# A nanobody on the helical surface of a TNase-like protein

The nanobody covers a mostly helical patch on a TNase-like domain-containing protein from Thalassospira. One helix supplies most of this surface, mixing hydrophobic side chains with polar and positively charged ones, while another helical segment and a loop add lysines.

Target sequence: MALVVIAGGLAIAPVFETDLHKGPAAVIDADTLQINDTRYRLYGVDAVEANQMCRKPDGTPWPCGQQAIVALSSLLRGREVACEAWQGDLRDTYDRLIAICHAGADNLAEWLVKNGWAVADPDANRLYNYTAVERTAKFLGKGIWSGGFEQPQDWRTLQTGKE

Starting nanobody: QVQLQESGGGSVQPGGSLTLSCAASGYISKYSAMGWFRQAPGKENEGVAAIDVPEGVTTYADSVKGRFTISRDNAKDTVYLRMNSLKPEDTAIYYCASRDFDERTNEYYTYWGQGTQVTVSS

The two are predicted to dock like this:
Amino acid sequence: MALVVIAGGLAIAPVFETDLHKGPAAVIDADTLQINDTRYRLYGVDAVEANQMCRKPDGTPWPCGQQAIVALSSLLRGREVACEAWQGDLRDTYDRLIAICHAGADNLAEWLVKNGWAVADPDANRLYNYTAVERTAKFLGKGIWSGGFEQPQDWRTLQTGKE
Amino acid sequence: QVQLQESGGGSVQPGGSLTLSCAASGYISKYSAMGWFRQAPGKENEGVAAIDVPEGVTTYADSVKGRFTISRDNAKDTVYLRMNSLKPEDTAIYYCASRDFDERTNEYYTYWGQGTQVTVSS
């Protein structure tokens, strides 16, 4: 809320502050971006992990995590990314700001799901629920849907258990 | 349990347009997707376009973005593929497909049409 001073006295009116964070973005992994000193976690999706391997239809592995990073980085090259905090300053356990991020007309979480780099969170808020997009990506065999893969959450668990 | 019948294929000059239709008979789940695949001679089957039945969200192969449009008429249980700016590379047998959820088996099944030939040549 903004404050406004009016002649003849002090009057207070709300000033709208934006949670919008803008700038060139570094892709840390497919669902994590950095703009300036802030890291953002894309709301509503779980993308393949940076070290994740997926399988081709014949079972041979391919580096789907790195390819997702390359694909998203290519989309963002030379573009301004604008993020808006989801429900204020909500942060995850890694101190990432949970956000909705865009580059122009491209909603980045939606783009990841549409191109087969992330799974949709079926319990996400209706405005940012990507299960319909996921169904079309699965249907077309986009990205990770071209073969087999572990859910990213399960991949994380498997890597922890290897210790 | 779902029968899919394609129509609208044919021959056309490069730059021309065709609209394919896929009529579905039987039950179409509101949690399914419908769409089109194509297979050119000597090539693998390629997904072309998909539409999500519950919400109507569409997704396209990169090779056809901006030229093809998928749509659905819920009243007729019919899916359309409008193909503009056709190229010789679009020559293929086009197959309609539906991916439906079967409540009895708790599994998704893919149903295929018989295919319709599209030929783009000068």

Numbering runs sequentially along each chain, not by an antibody scheme. All structures here are computed, and every binding outcome is inferred from them, not measured.

In the starting model, target F139 packs against binder A33 in CDR1, F37 in the framework, and A97 and R99 in CDR3. From CDR2, A50 meets target T136, F139 and L140, while D52, E55 and V57 gather around target A132, with D52 also forming a salt bridge to target R135. Binder T59 rests on target K114 and L140 and hydrogen-bonds to T136, and binder Y60 makes a backbone hydrogen bond with target K142.

## CDR1 and CDR2 along the hydrophobic face

The first variant carries M34L, at a CDR1 methionine that only grazes target F139. Predicted affinity is essentially unchanged. Leucine makes the same marginal contact, suggesting that the interface depends little on which of these hydrophobic residues is present. The starting design is retained.

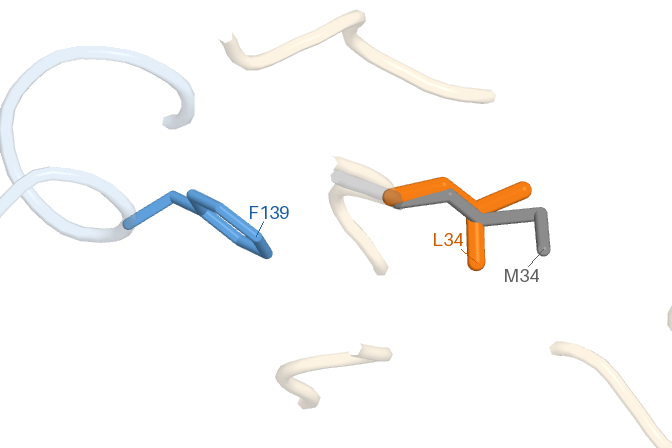
Binder change M34L beside target F139, with the old side chain in gray, the new one in orange and the target in blue. Each close-up shows one of several predicted models, with close polar atoms joined by dashes; the text counts only contacts that most of the models share.

V57P replaces the CDR2 valine that lies against target A132 and V133. Predicted affinity is far lower than for the starting design, and valine stays. The variant has no reliable docked position, so its contacts cannot be read. Proline restricts the backbone and lacks an amide hydrogen, which may distort this stretch of CDR2.

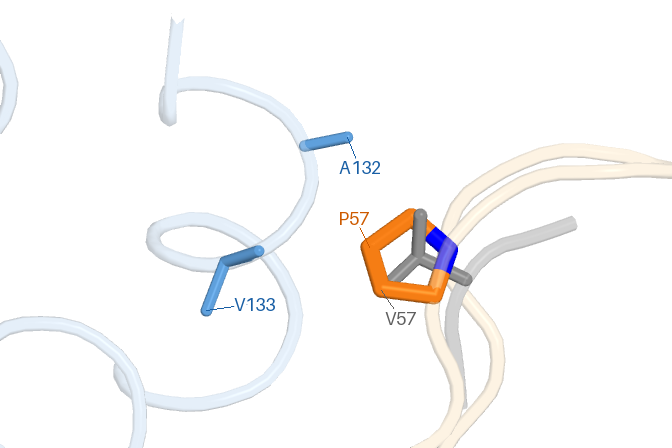
V57P laid onto the earlier design's pose, with target A132 and V133.

The next variant combines G35L, A50R and T58E. Binder G35 brushes target F139, A50 sits against T136, F139 and L140, and T58 lightly touches target K114. Together the changes give much lower predicted affinity and are dropped. No dependable complex emerges. Leucine and arginine could both crowd F139, and arginine brings charge to a largely hydrophobic spot, but the individual effects cannot be separated.

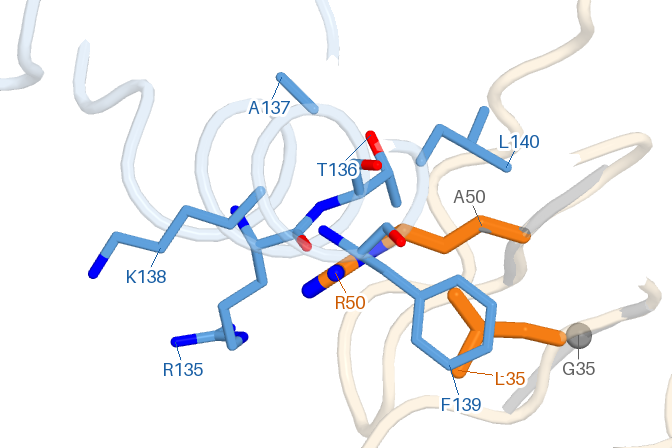
A50R and G35L superimposed on the earlier pose, with target R135 through L140.

A50Y alters only the alanine facing target T136, F139 and L140. Predicted affinity falls far below that of the start, so alanine remains. The nanobody cannot be placed with confidence. Although an aromatic ring can pair well with phenylalanine, the space around this methyl group is probably too tight for one.

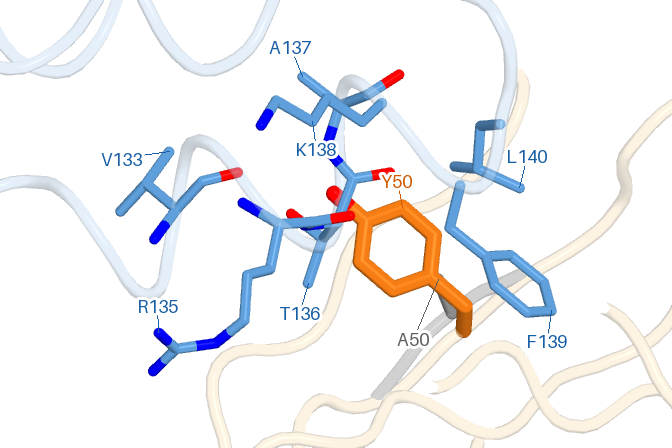
A50Y overlaid on the earlier pose, with target residues including T136, F139 and L140.

## Around target R135 and the adjoining helix turn

P54E changes a CDR2 proline that makes only glancing contact with target R135. Predicted affinity is higher, and this becomes the best design so far. The glutamate forms a salt bridge with R135, and binder T58 gains a backbone hydrogen bond to target K114. Charge pairing is a likely contributor, and removing proline may also let the loop settle differently. E54 is carried forward.

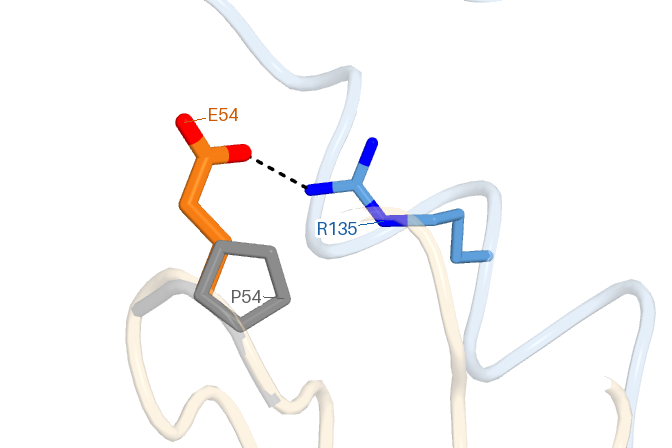
P54E beside target R135.

On that background come Y31K, A50I and D52E. Binder Y31 skims target R135, A50 contacts T136, F139 and L140, and D52 touches A132 while pairing with R135. The variant has far lower predicted affinity than the P54E design and is set aside. Its binding geometry is uncertain. Isoleucine may be too bulky, lysine may repel R135, or the longer acid may fit poorly, and this combination cannot tell us which.

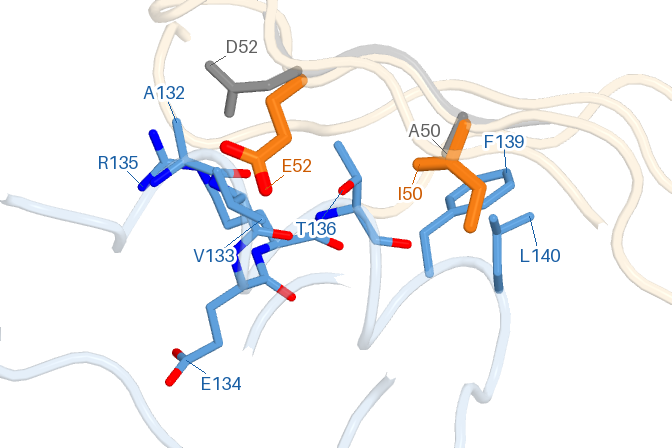
A50I and D52E laid onto the earlier pose, with target residues including A132, R135, T136 and F139.

Another combination is Y31F, D52S and V57A. It replaces the tyrosine at the fringe of target R135, the aspartate that meets A132 and R135, and the valine against A132 and V133. Predicted affinity comes out lower, leaving the P54E design in place.

Binder F31 makes a backbone hydrogen bond with target R135, S52 only brushes the helix, and A57 keeps valine's partners. Binder E55 gains a salt bridge to R135 as E54 loses its own, and T59 adds packing against target T136 and K142. Smaller side chains at 52 and 57 might fill the interface less well here, but no single change can be blamed.

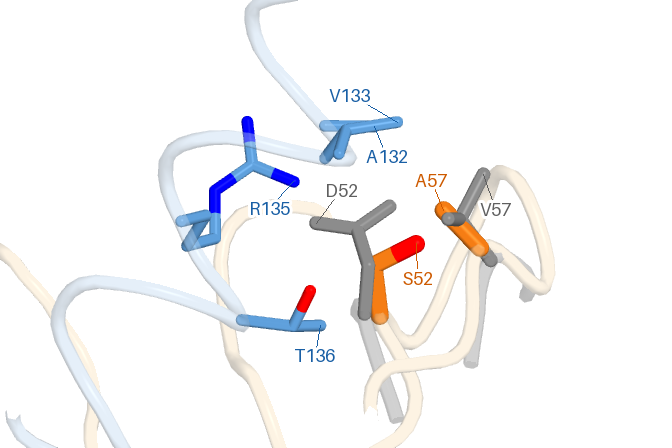
V57A and D52S with target A132, V133, R135 and T136.

D52R reverses the charge of the binder residue that lies on target A132 and pairs with R135. The result is a much lower predicted affinity, and the change is discarded. No convincing arrangement of the complex is found. A long, positive side chain probably both crowds the helix and repels R135.

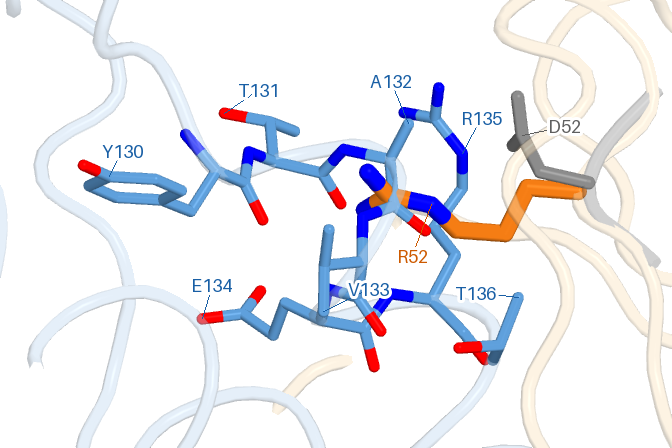
D52R superimposed on the earlier pose, with target Y130 through T136.

A50Q puts glutamine in place of the alanine against target T136, F139 and L140. Relative to the P54E design, predicted affinity is far lower, and alanine is kept. The model gives no trustworthy placement. Glutamine is flexible and uncharged, so its resemblance to tyrosine in outcome points to size as the shared problem, perhaps compounded by burying a polar group.

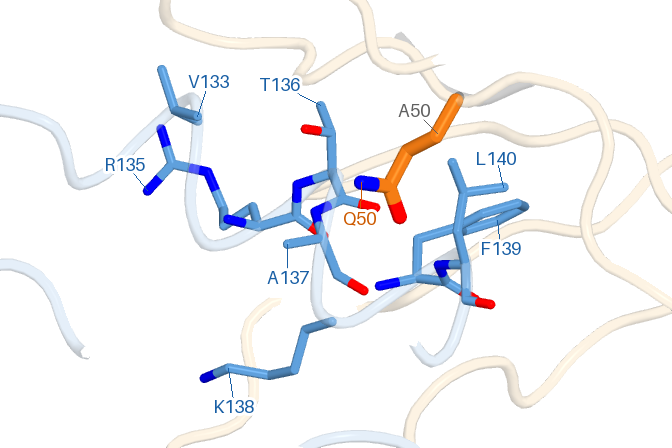
A50Q overlaid on the earlier pose, with target residues including T136, F139 and L140.

## CDR1 beside target R135 and F139

Y31R, S32M and G35P all fall in CDR1, where Y31 and S32 lightly touch target R135 and G35 grazes F139. Predicted affinity drops far below that of the best design so far, and none is retained. There is no reliable complex to inspect. Arginine might repel R135, and proline might disturb the strand beside F139, but neither effect is isolated from the other or from the methionine.

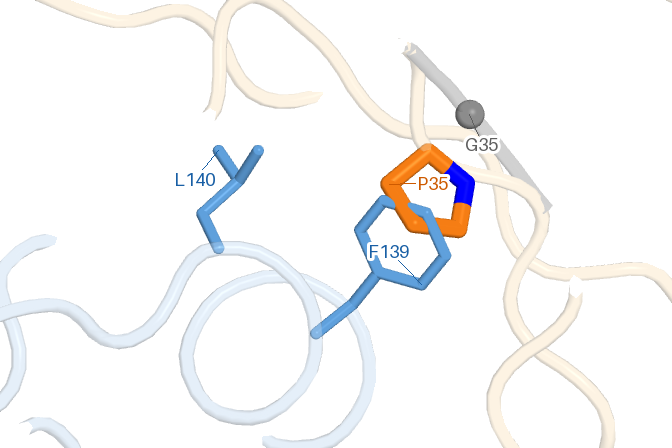
G35P laid onto the earlier pose, with target F139 and L140.

A33V enlarges a CDR1 alanine that, in the P54E design, rests against target R135 and F139. This variant has higher predicted affinity, so the best design so far now carries both V33 and E54. Valine keeps those contacts and also reaches target T136. Its extra methyl groups probably fill a little spare room against the helix.

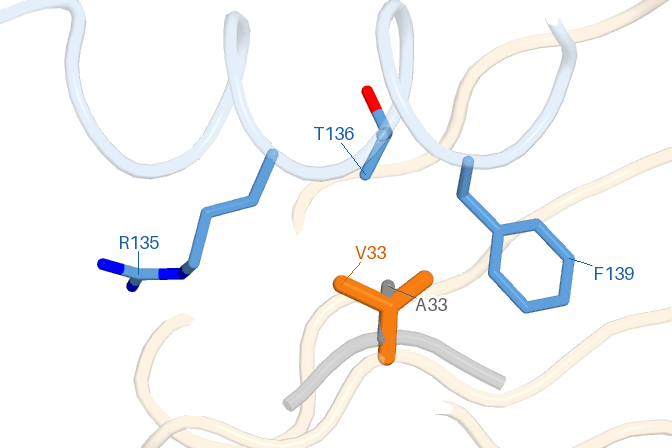
A33V with target R135, T136 and F139.

K30E reverses a charge at a CDR1 position with no persistent target contact. Predicted affinity stays about level, and lysine is kept. Glutamate finds no steady partner either, which suggests that negative charge adds little when it is out of reach of the target's basic residues.

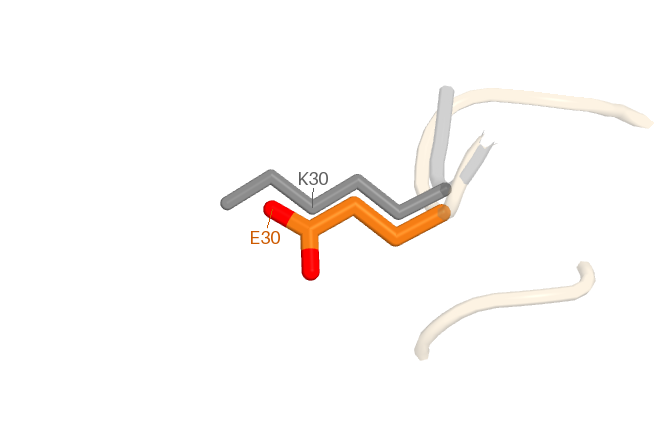
K30E, with no target residue close enough to be drawn.

## The CDR loops from target A132 to L140

D52V puts a hydrophobic residue of similar size in place of the aspartate that touches target A132 and pairs with R135. Predicted affinity is lower than for the design with V33 and E54, which stays the best so far. Valine still contacts A132 but cannot form a salt bridge, and binder E55 replaces E54 as the partner of R135. Binder V33 loses its packing with target T136, and T58 its hydrogen bond to target K114. Beyond removing a charge, the branched side chain may shift how the loops sit.

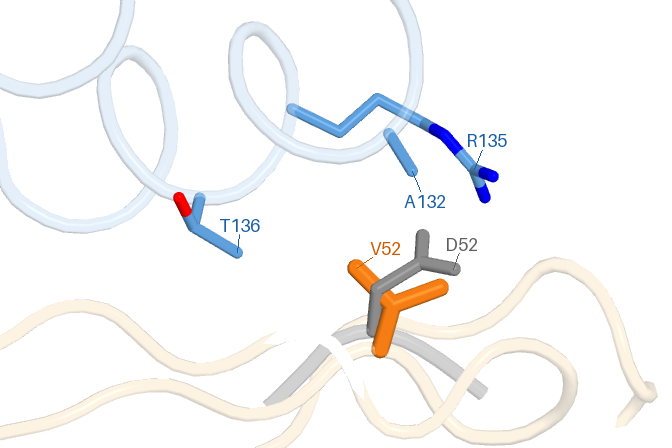
D52V with target A132, R135 and T136.

D52S is next combined with N106T and Y108P. The aspartate contacts target A132 and R135, whereas binder N106 and Y108, in CDR3, have no lasting contact with the target. Predicted affinity is higher, and all three changes join V33 and E54 in the best design so far.

Serine only skims target A132, R135 and T136, and binder E55 takes over the R135 salt bridge from E54. Binder T106 and P108 make no steady target contact, yet nearby F101 now packs against target R135 and K138. The CDR3 changes may reshape the loop to present this ring, while the small serine may leave it room. Since D52S also appears in a variant with lower predicted affinity and is never tested alone, the credit belongs to the combination.

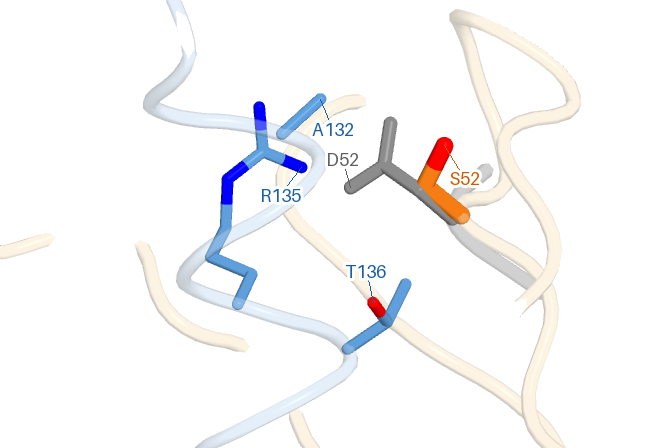
D52S with target A132, R135 and T136.

S32D, A50P and V57A are then made together. Binder S32 is in marginal contact with target R135, A50 meets T136, F139 and L140, and V57 lies on A132 and V133. These changes leave predicted affinity far lower and are not kept. The nanobody has no well-defined position on the target. Proline may disrupt the strand at position 50, although the other changes could contribute.

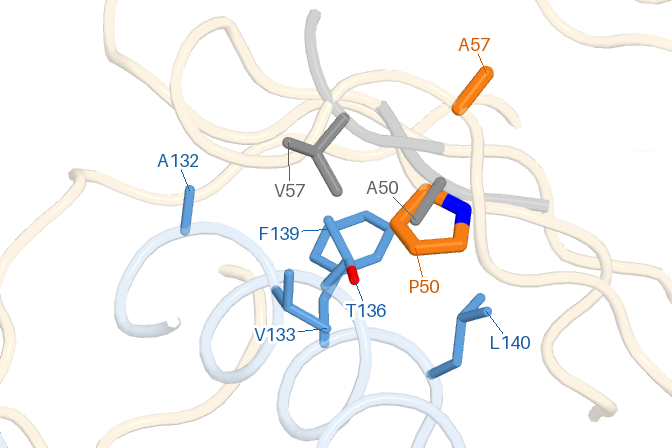
A50P and V57A overlaid on the earlier pose, with target A132, V133, T136, F139 and L140.

## The interface as a whole

The best design overall carries A33V, D52S, P54E, N106T and Y108P. Its predicted affinity is far higher than that of the start, and its interface is modelled with confidence.

Final nanobody: QVQLQESGGGSVQPGGSLTLSCAASGYISKYSVMGWFRQAPGKENEGVAAISVEEGVTTYADSVKGRFTISRDNAKDTVYLRMNSLKPEDTAIYYCASRDFDERTTEPYTYWGQGTQVTVSS

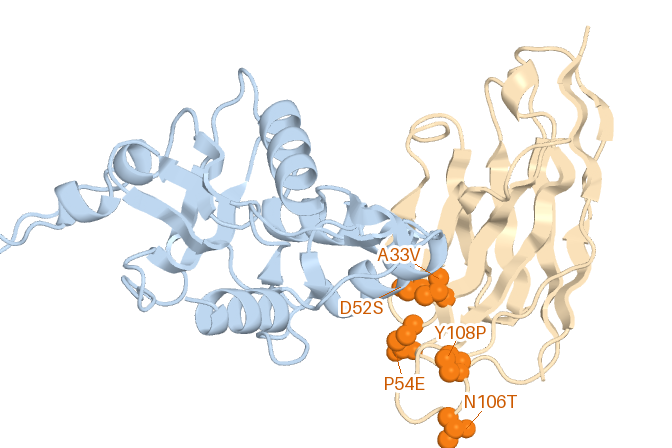
The final complex, with the target in pale blue, the binder in pale orange and side chains that differ from the start as orange spheres.

The predictions favor a close fit around target F139, supplied by binder V33, F37, A50, A97, R99 and F101. Valine is preferred to alanine at 33, whereas 50 appears to need its small alanine: every variant replacing it has far lower predicted affinity, including those with tyrosine or glutamine alone. Valine at 57 suits target A132 and V133, and the aromatic F101 extends the packing to target R135 and K138.

Around that core, the predictions favor an acidic CDR2 side chain within reach of target R135. In the final model this is E55, although E54 is retained. Position 52 accommodates aspartate, or serine alongside the CDR3 changes. Binder T58 and Y60 make backbone hydrogen bonds with target K114 and K142 respectively, T59 hydrogen-bonds to target T136, and binder D62 forms a salt bridge with K142.

The predictions argue against bulk at binder position 50, arginine or valine at 52, and proline at 57. Replacing G35 or placing a positive charge at 31 also looks unfavorable, though that evidence comes only from combined changes.